The target is a SKP1 component POZ domain-containing protein from Blastocystis hominis, possibly a single domain of it. The binder, a 120-residue nanobody, meets it at a site formed by helices, strands and loops.

Target sequence: MQPQEGVETIKIISSDNKEFVVEKKIAFMSELIKHLYDVSPETSREIVVPDVSGDILGRVILFCSHHCDNPMPEIEKPLKSNKMEENVDKWDADFIDLEDSVLYQIVTASNYLMIQSLLDLAYP

Starting nanobody sequence: QVQLQESGGGLVQAGGSLRLSCAASGSISRVHRLGWYRQAPGKQRELVAAIANLDNTYYANSVKGRFTISRDNAANTVYLQMNSLKPEDTAVYYCNVVEVTRSGKLETYWGQGTQVTVSS

This is the structural model for those sequences.
């Protein structure tokens, strides 16, 4: 996803030095990124996240882009069904329909980036 | 409250090495990110190296292959090994810690800085 003209952006740099230019509102789904920006806005236009690979960061940004203007509904715990499409919207269920190794990395990344809705979705 | 104290800076000839240390007072229970920043006169402070809670590291392109960040949790100390130093590495080097507090909030701490001067 490319940022729209005239919108403030943040460059997020992964552990393997992949760069993602992200609209501020999307990036701020992460409490870590918001904190780093708030404490030093001039030096925080490029934010490094050492515990997140570029492949996983791209997936996380997709989630944040989808939900920044449409917050994910709160997920009831314990889950009502072992089929995730019966607990959450189809988009969210499809998003986490991943191999266990990838899903684990998303759990780890969401915890590191402090994106509670993604953590709740990925670690039911 | 975490207080940070850098040491190990000084004057060194180009091609030389220095090891910076950053000792933390108090308990660092939930370190989210440790970093070394530097600031040369007239320039903005820049991130040089970082290490996060899973021990993954980041290095700025200008120092990759020459600098190594590490930590010793038992000693509450973070290190920056600087090899093959160049005059352009001359700067004040700052230790930085991002902690997750018990209330789940993030806090950022800075050291006082240590001068590194690399002569040609």
């Amino acid at each position: 996803m490319q940022p729209q003209e005239g919108v403030e952006t943040i460059k997020i740099i992964s552990s393997d030095n992949k760069e993602f230019v992200v609209e501020k509102k999307i990036a701020f789904m992460s409490e870590l990124i918001k904190h780093l920006y708030d404490v030093s806005p001039e030096t925080s236009r490029e934010i490094v996240v050492p515990d997140v690979s570029g492949d996983i960061l791209g997936r996380v940004i997709l989630f944040c882009s989808h939900h920044c203007d449409n917050p994910m509904p709160e997920i009831e715990k314990p889950l009502k069904s072992n089929k995730m499409e019966e607990n959450v919207d189809k988009w969210d269920a499809d998003f986490i329909d991943l191999e266990d190794s990838v899903l684990y990395q998303i759990v780890t990344a969401s915890n590191y980036l402090m994106i509670q809705s993604l953590l709740d979705l990925a670690y039911p | 409250q975490v207080q940070l104290q850098e040491s190990g800076g000084g004057l060194v000839q180009a091609g030389g090495s220095l090891r910076l240390s950053c000792a933390a007072s108090g308990s660092i229970s939930r370190v989210h990110r440790l970093g070394w920043y530097r600031q040369a006169p007239g320039k903005q402070r820049e991130l040089v190296a970082a290490i996060a809670n899973l021990d993954n590291t980041y290095y700025a392109n200008s120092v990759k292959g020459r600098f190594t960040i590490s930590r010793d949790n038992a000693a509450n100390t973070v290190y920056l090994q600087m090899n093959s130093l160049k005059p352009e590495d001359t700067a004040v080097y700052y230790c930085n810690v991002v902690e997750v507090t018990r209330s789940g909030k993030l806090e950022t701490y800075w050291g006082q800085g240590t001068q590194v001067t690399v002569s040609s």

All structures and outcomes here are computed predictions, untested by experiment. Numbering is sequential along each chain and follows no antibody scheme. Substitutions are made in the binder, and each variant is compared with its parent, the best design so far.

Initially, H32 and R33 of CDR1 hydrogen-bond to the backbone of target Y112 and V48, respectively. CDR2 gathers around target D51, while binder L47 and Y58 rest on target V48. In CDR3, L106 lies against target L32, H35 and M114, and T108 hydrogen-bonds to target H35.

## Variant 1

The substitutions are L to K at position 54 (CDR2), V to S at position 98 and G to V at position 104 (both CDR3). The predicted outcome is a large loss of affinity. In the parent, L54 holds target D51 through both backbone and side chain, whereas V98 and G104 only graze the target. The variant cannot be placed reliably, leaving the cause unresolved, and is discarded.

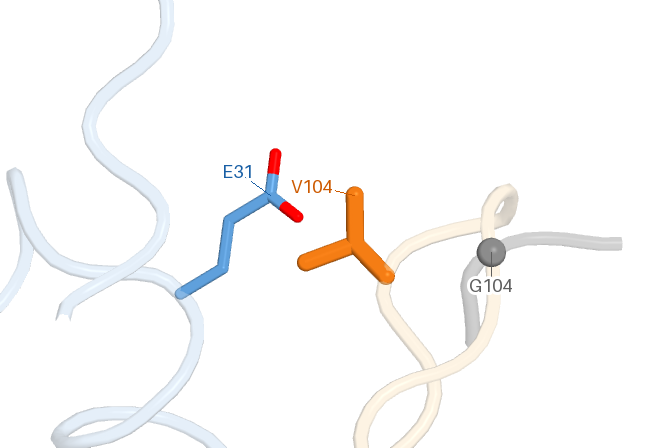
G to V at position 104, overlaid on the parent's pose, with the old residue gray, the new orange and target E31 blue. These views use one predicted model apiece and draw its polar contacts as dashes; the description keeps to bonds found in a majority of the models.

## Variant 2

The binder is modified by Y to I at position 58 (CDR2) and L to Y at position 106, and its predicted affinity falls sharply. The parent's Y58 contacts target V48, and its L106 occupies a largely nonpolar patch. Tyrosine may fit that patch poorly, but no dependable pose is available to check this. The parent stays.

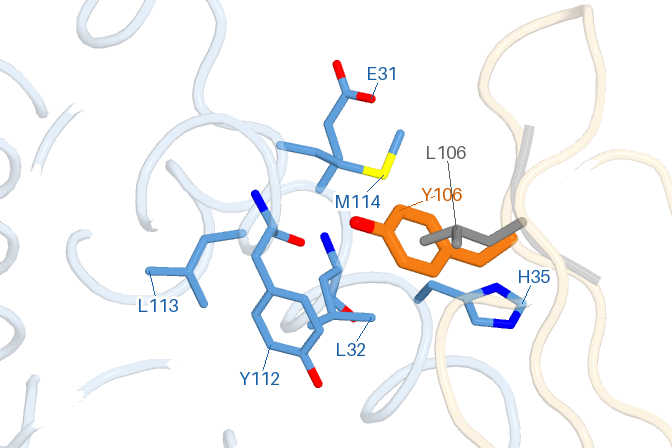
L to Y at position 106, overlaid on the parent's pose near target L32, H35 and M114.

## Variant 3

With R to K at position 33, G to A at position 104 and E to M at position 107 (CDR3), the binder is predicted to grip less well. Lysine keeps arginine's charge but loses the hydrogen bond to target V48 and the packing on target P50. Positions 104 and 107 remain marginal, so the missing guanidinium group is the likeliest cause. Nothing is carried forward.

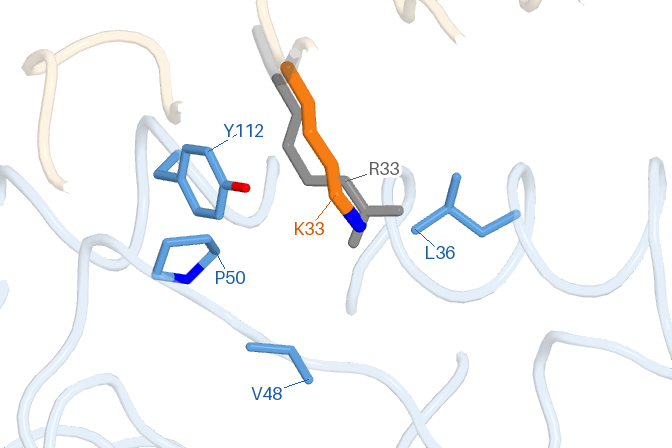
R to K at position 33, with target L36, V48, P50 and Y112.

## Variant 4

Together, A to G at position 52, N to G at position 56 and Y to I at position 58, all in CDR2, are expected to improve binding. Where tyrosine packs only against target V48, isoleucine also engages target S14, S15, V49 and P50. G52 gives up alanine's packing, and G56 bonds to target D51 through its backbone in place of the asparagine side chain. The glycines may help the loop settle, though no substitution is tested alone. This variant becomes the parent.

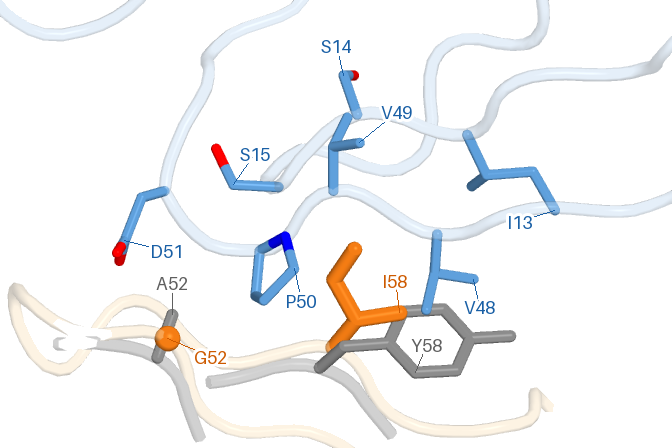
Y to I at position 58 and A to G at position 52, with target S15, V48, P50 and D51.

## Variant 5

Judged against the parent, L to P at position 54, I to Y at position 58 and E to P at position 107 confer much weaker predicted binding. No trustworthy pose emerges. Proline lacks an amide hydrogen and restricts the backbone, so it could break the bond from position 54 to target D51 or distort CDR3. The parent is kept.

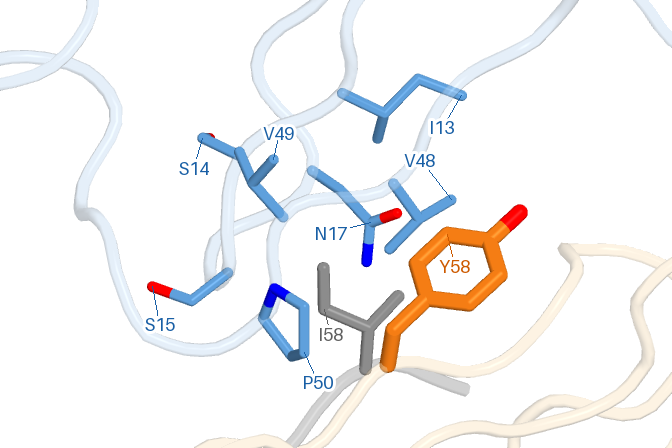
I to Y at position 58, with target I13, S15, N17 and V48.

## Variant 6

After L to R at position 54 and E to T at position 107, the binder shows a large computed loss of affinity. Its placement is uncertain, and it is dropped. Because E107 only brushes target H35, suspicion falls on losing L54. A positive charge there brings no evident benefit, despite the neighbouring acidic target D51.

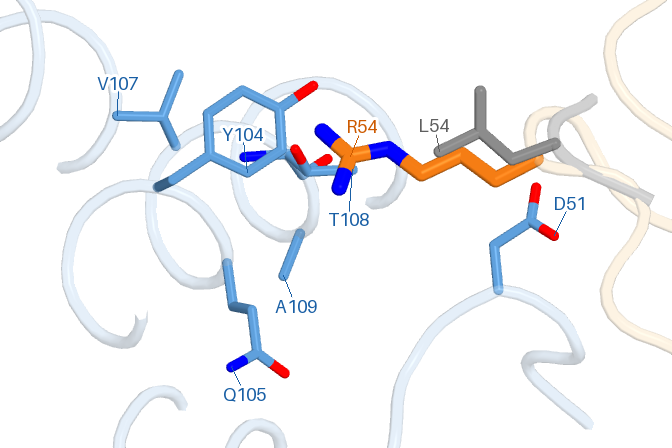
L to R at position 54, overlaid on the parent's pose near target D51, Q105 and T108.

## Variant 7

This variant carries G to V at position 52 and L to Y at position 54. The prediction is a large loss of affinity, without a reliable pose. Branched valine may crowd target P50 and D51, which glycine just reaches, and tyrosine may not reproduce leucine's fit against target D51. The parent stands.

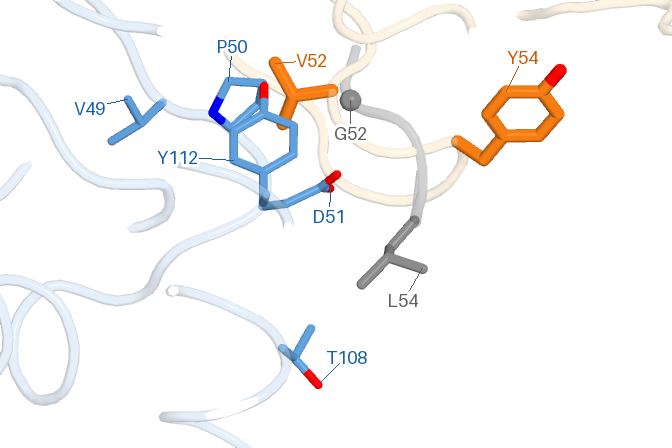
L to Y at position 54 and G to V at position 52, overlaid on the parent's pose near target P50, D51 and Y112.

## Variant 8

The binder receives A to M at position 50 (CDR2) and T to L at position 108, and its modelled affinity drops steeply. The parent's T108 bonds to target H35 and rests on target V39. Leucine has no hydroxyl for that bond, and methionine may be too long beside target V48 and P50. With the pose unresolved, both explanations are tentative. Neither substitution is kept.

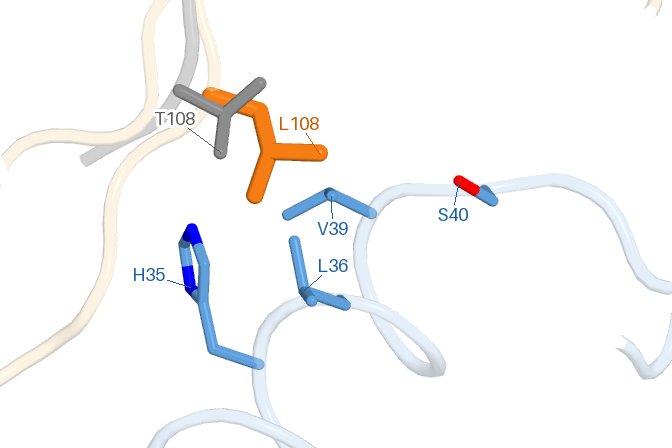
T to L at position 108, overlaid on the parent's pose near target H35, L36 and V39.

## Variant 9

With I to Y at position 51 (CDR2), I to G at position 58 and L to W at position 106, the predicted grip is far weaker. Glycine removes the side chain lying across target S15, V48 and their neighbours, while tryptophan may overfill the patch at target L32. The parent's I51 makes little contact. The variant has no convincing pose and is set aside.

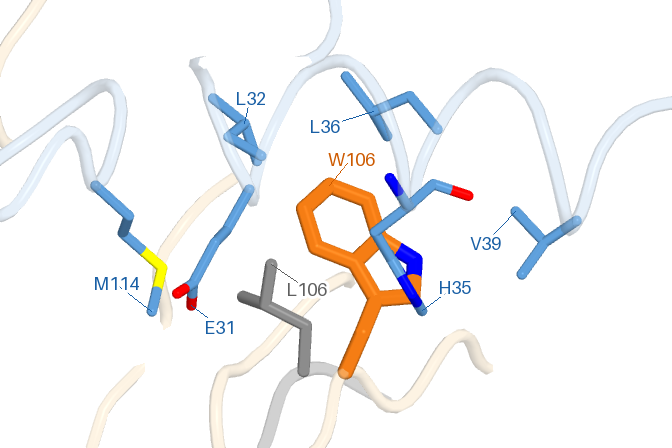
L to W at position 106, overlaid on the parent's pose near target L32, H35 and M114.

## Variant 10

The combination of H to I at position 32, N to G at position 53 (CDR2) and V to L at position 100 (CDR3) is expected to improve binding. I32 loses histidine's hydrogen bond but still sits against target L32 and Y112, and G53 keeps the backbone bond to target D51. L100 reaches target M114, where the shorter valine has no steady contact. Binder R33, I58 and V98 gain packing on target V48, I13 and L36, respectively. Broader nonpolar contact plausibly explains the gain, and this variant becomes the parent.

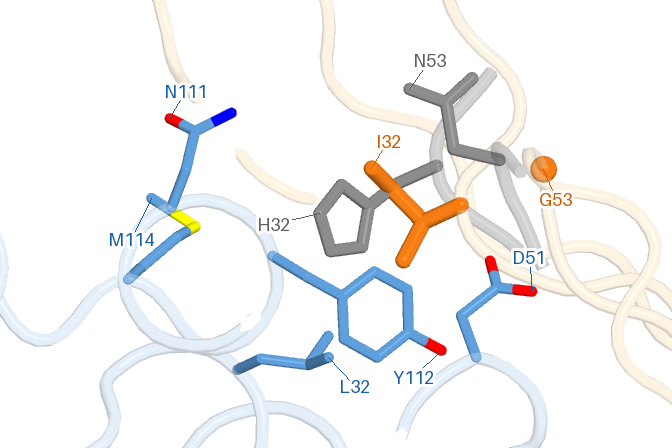
H to I at position 32 and N to G at position 53, with target L32, D51 and Y112.

## Variant 11

Relative to the parent, G to A at position 52 and D to F at position 55 (CDR2) greatly diminish predicted binding. Alanine adds packing on target P50 and Y112, but F55 loses the backbone bond to target D51. Binder I32 also loses its packing on target Y112, and R33 on target V48 and P50, suggesting that the disturbance spreads to CDR1. The parent is retained.

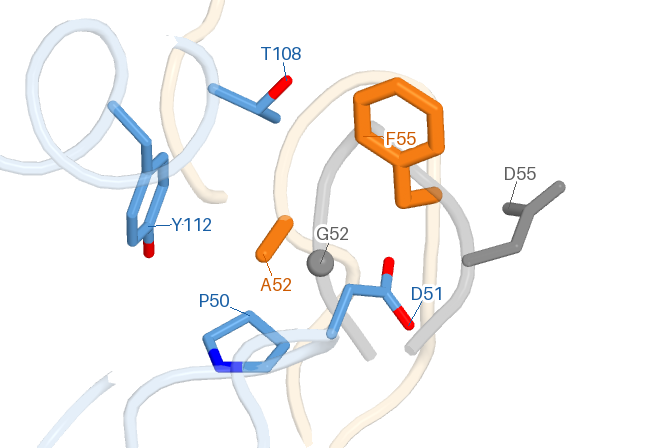
G to A at position 52 and D to F at position 55, with target P50, D51 and Y112.

## Variant 12

After G to N at position 56, I to L at position 58 and L to I at position 106, computed affinity is far below the parent's. I106 preserves leucine's contacts, and N56 adds side-chain contacts with target D51, although binder D55 loses its bond there. L58 only skims the surface that isoleucine covers, so side-chain shape may matter even at equal size. The variant is dropped.

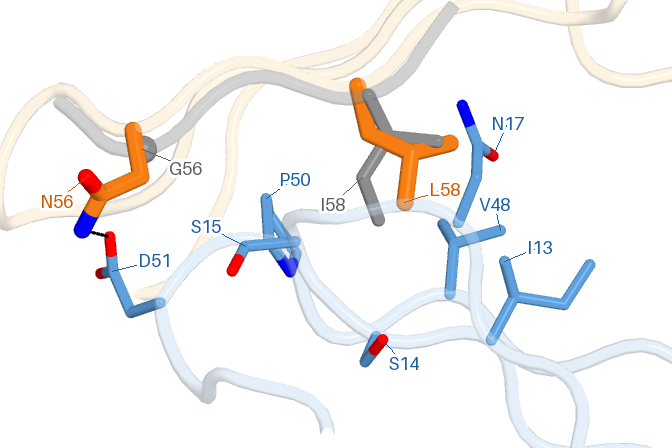
I to L at position 58 and G to N at position 56, with target I13, S15, V48 and D51.

## Variant 13

Here the substitutions are R to I at position 33, G to D at position 53 and L to N at position 106. The predicted outcome is a large loss of affinity, and the pose is indeterminate. Isoleucine cannot supply arginine's bond to target V48, aspartate may repel target D51, and polar asparagine seems ill suited to target L32 and M114. Any of these could contribute, and the parent stays.

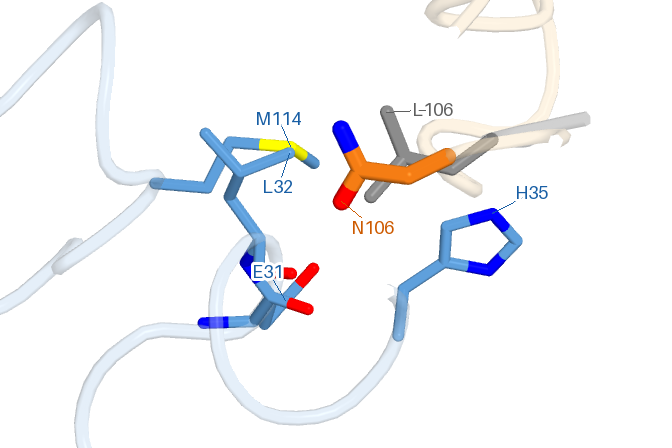
L to N at position 106, overlaid on the parent's pose near target L32, H35 and M114.

## Variant 14

The binder is modified by S to F at position 29 (CDR1) and I to Y at position 58, and its predicted affinity rises. Tyrosine keeps target I13 and V48 and exchanges isoleucine's other contacts for target N17. Framework Y37 gains packing on target P41, while binder R33 and V98 lose theirs on target V48 and L36. Neither residue at position 29 contacts the target steadily, and the contacts do not clearly explain the gain. Both substitutions are carried forward.

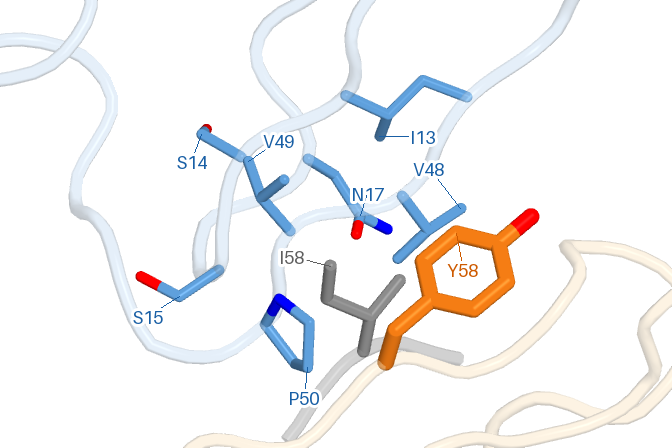
I to Y at position 58, with target I13, N17, V48 and P50.

## Variant 15

With R to Q at position 33, G to A at position 52 and L to K at position 100, the predicted grip is about the same. Q33 stays on target P50 but trades arginine's contacts with target L36 and V48 for a hydrogen bond to target Y112. A52 packs against target P50, D51 and Y112, and K100 still meets target M114, presumably through its aliphatic stem. Gains and losses may cancel, and the parent is kept.

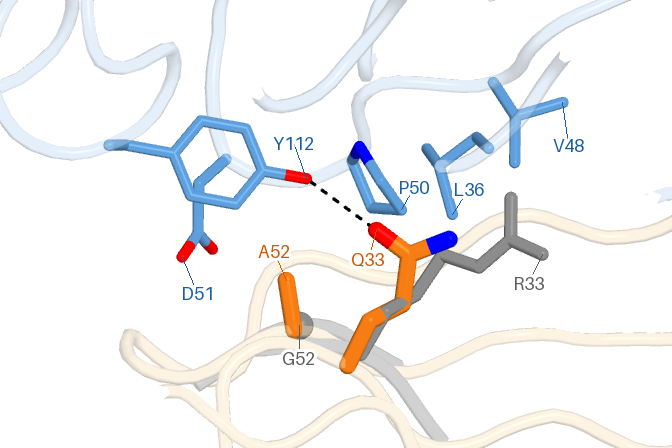
R to Q at position 33 and G to A at position 52, with target V48, P50, D51 and Y112.

## Final design and site preferences

The best design is variant 14, predicted to bind far better than the start. It differs from the start by F29, I32, G52, G53, G56 and L100.

Final sequence: QVQLQESGGGLVQAGGSLRLSCAASGSIFRVIRLGWYRQAPGKQRELVAAIGGLDGTYYANSVKGRFTISRDNAANTVYLQMNSLKPEDTAVYYCNVVELTRSGKLETYWGQGTQVTVSS

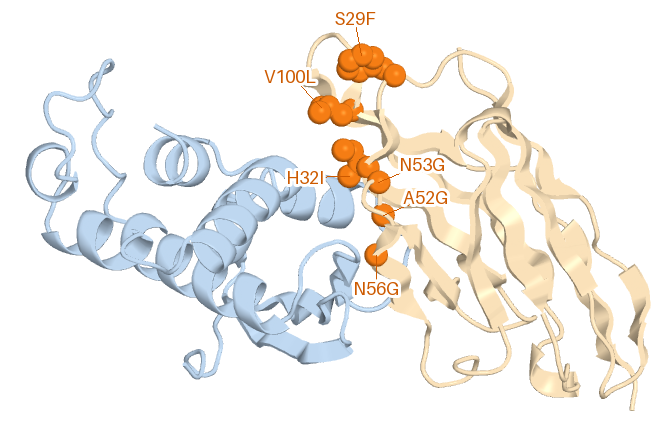
The final complex, with the target pale blue, the binder pale orange and side chains that differ from the start as orange spheres.

The predictions favor a CDR2 whose backbone at positions 53 to 56 hydrogen-bonds to target D51, with glycine at 53 and 56, L54 and D55 retained, and glycine or alanine at 52. They also favor aliphatic I32, L100 and L106 over the patch formed by target L32, Y112 and M114, although lysine appears tolerable at 100. Position 58 suits tyrosine or isoleucine against target V48, depending on the surrounding sequence. Hydrogen-bonding side chains are preferred at 33 (arginine, or possibly glutamine) and 108 (threonine). Framework Y37, R45 and W110 add packing around target P41.

The predictions argue against replacing L54 or L106, adding bulk at 50, 51, 52 or 55, placing an acid at 53, or removing the hydroxyl at 108. Every variant combines substitutions, so these preferences for single positions remain inferences.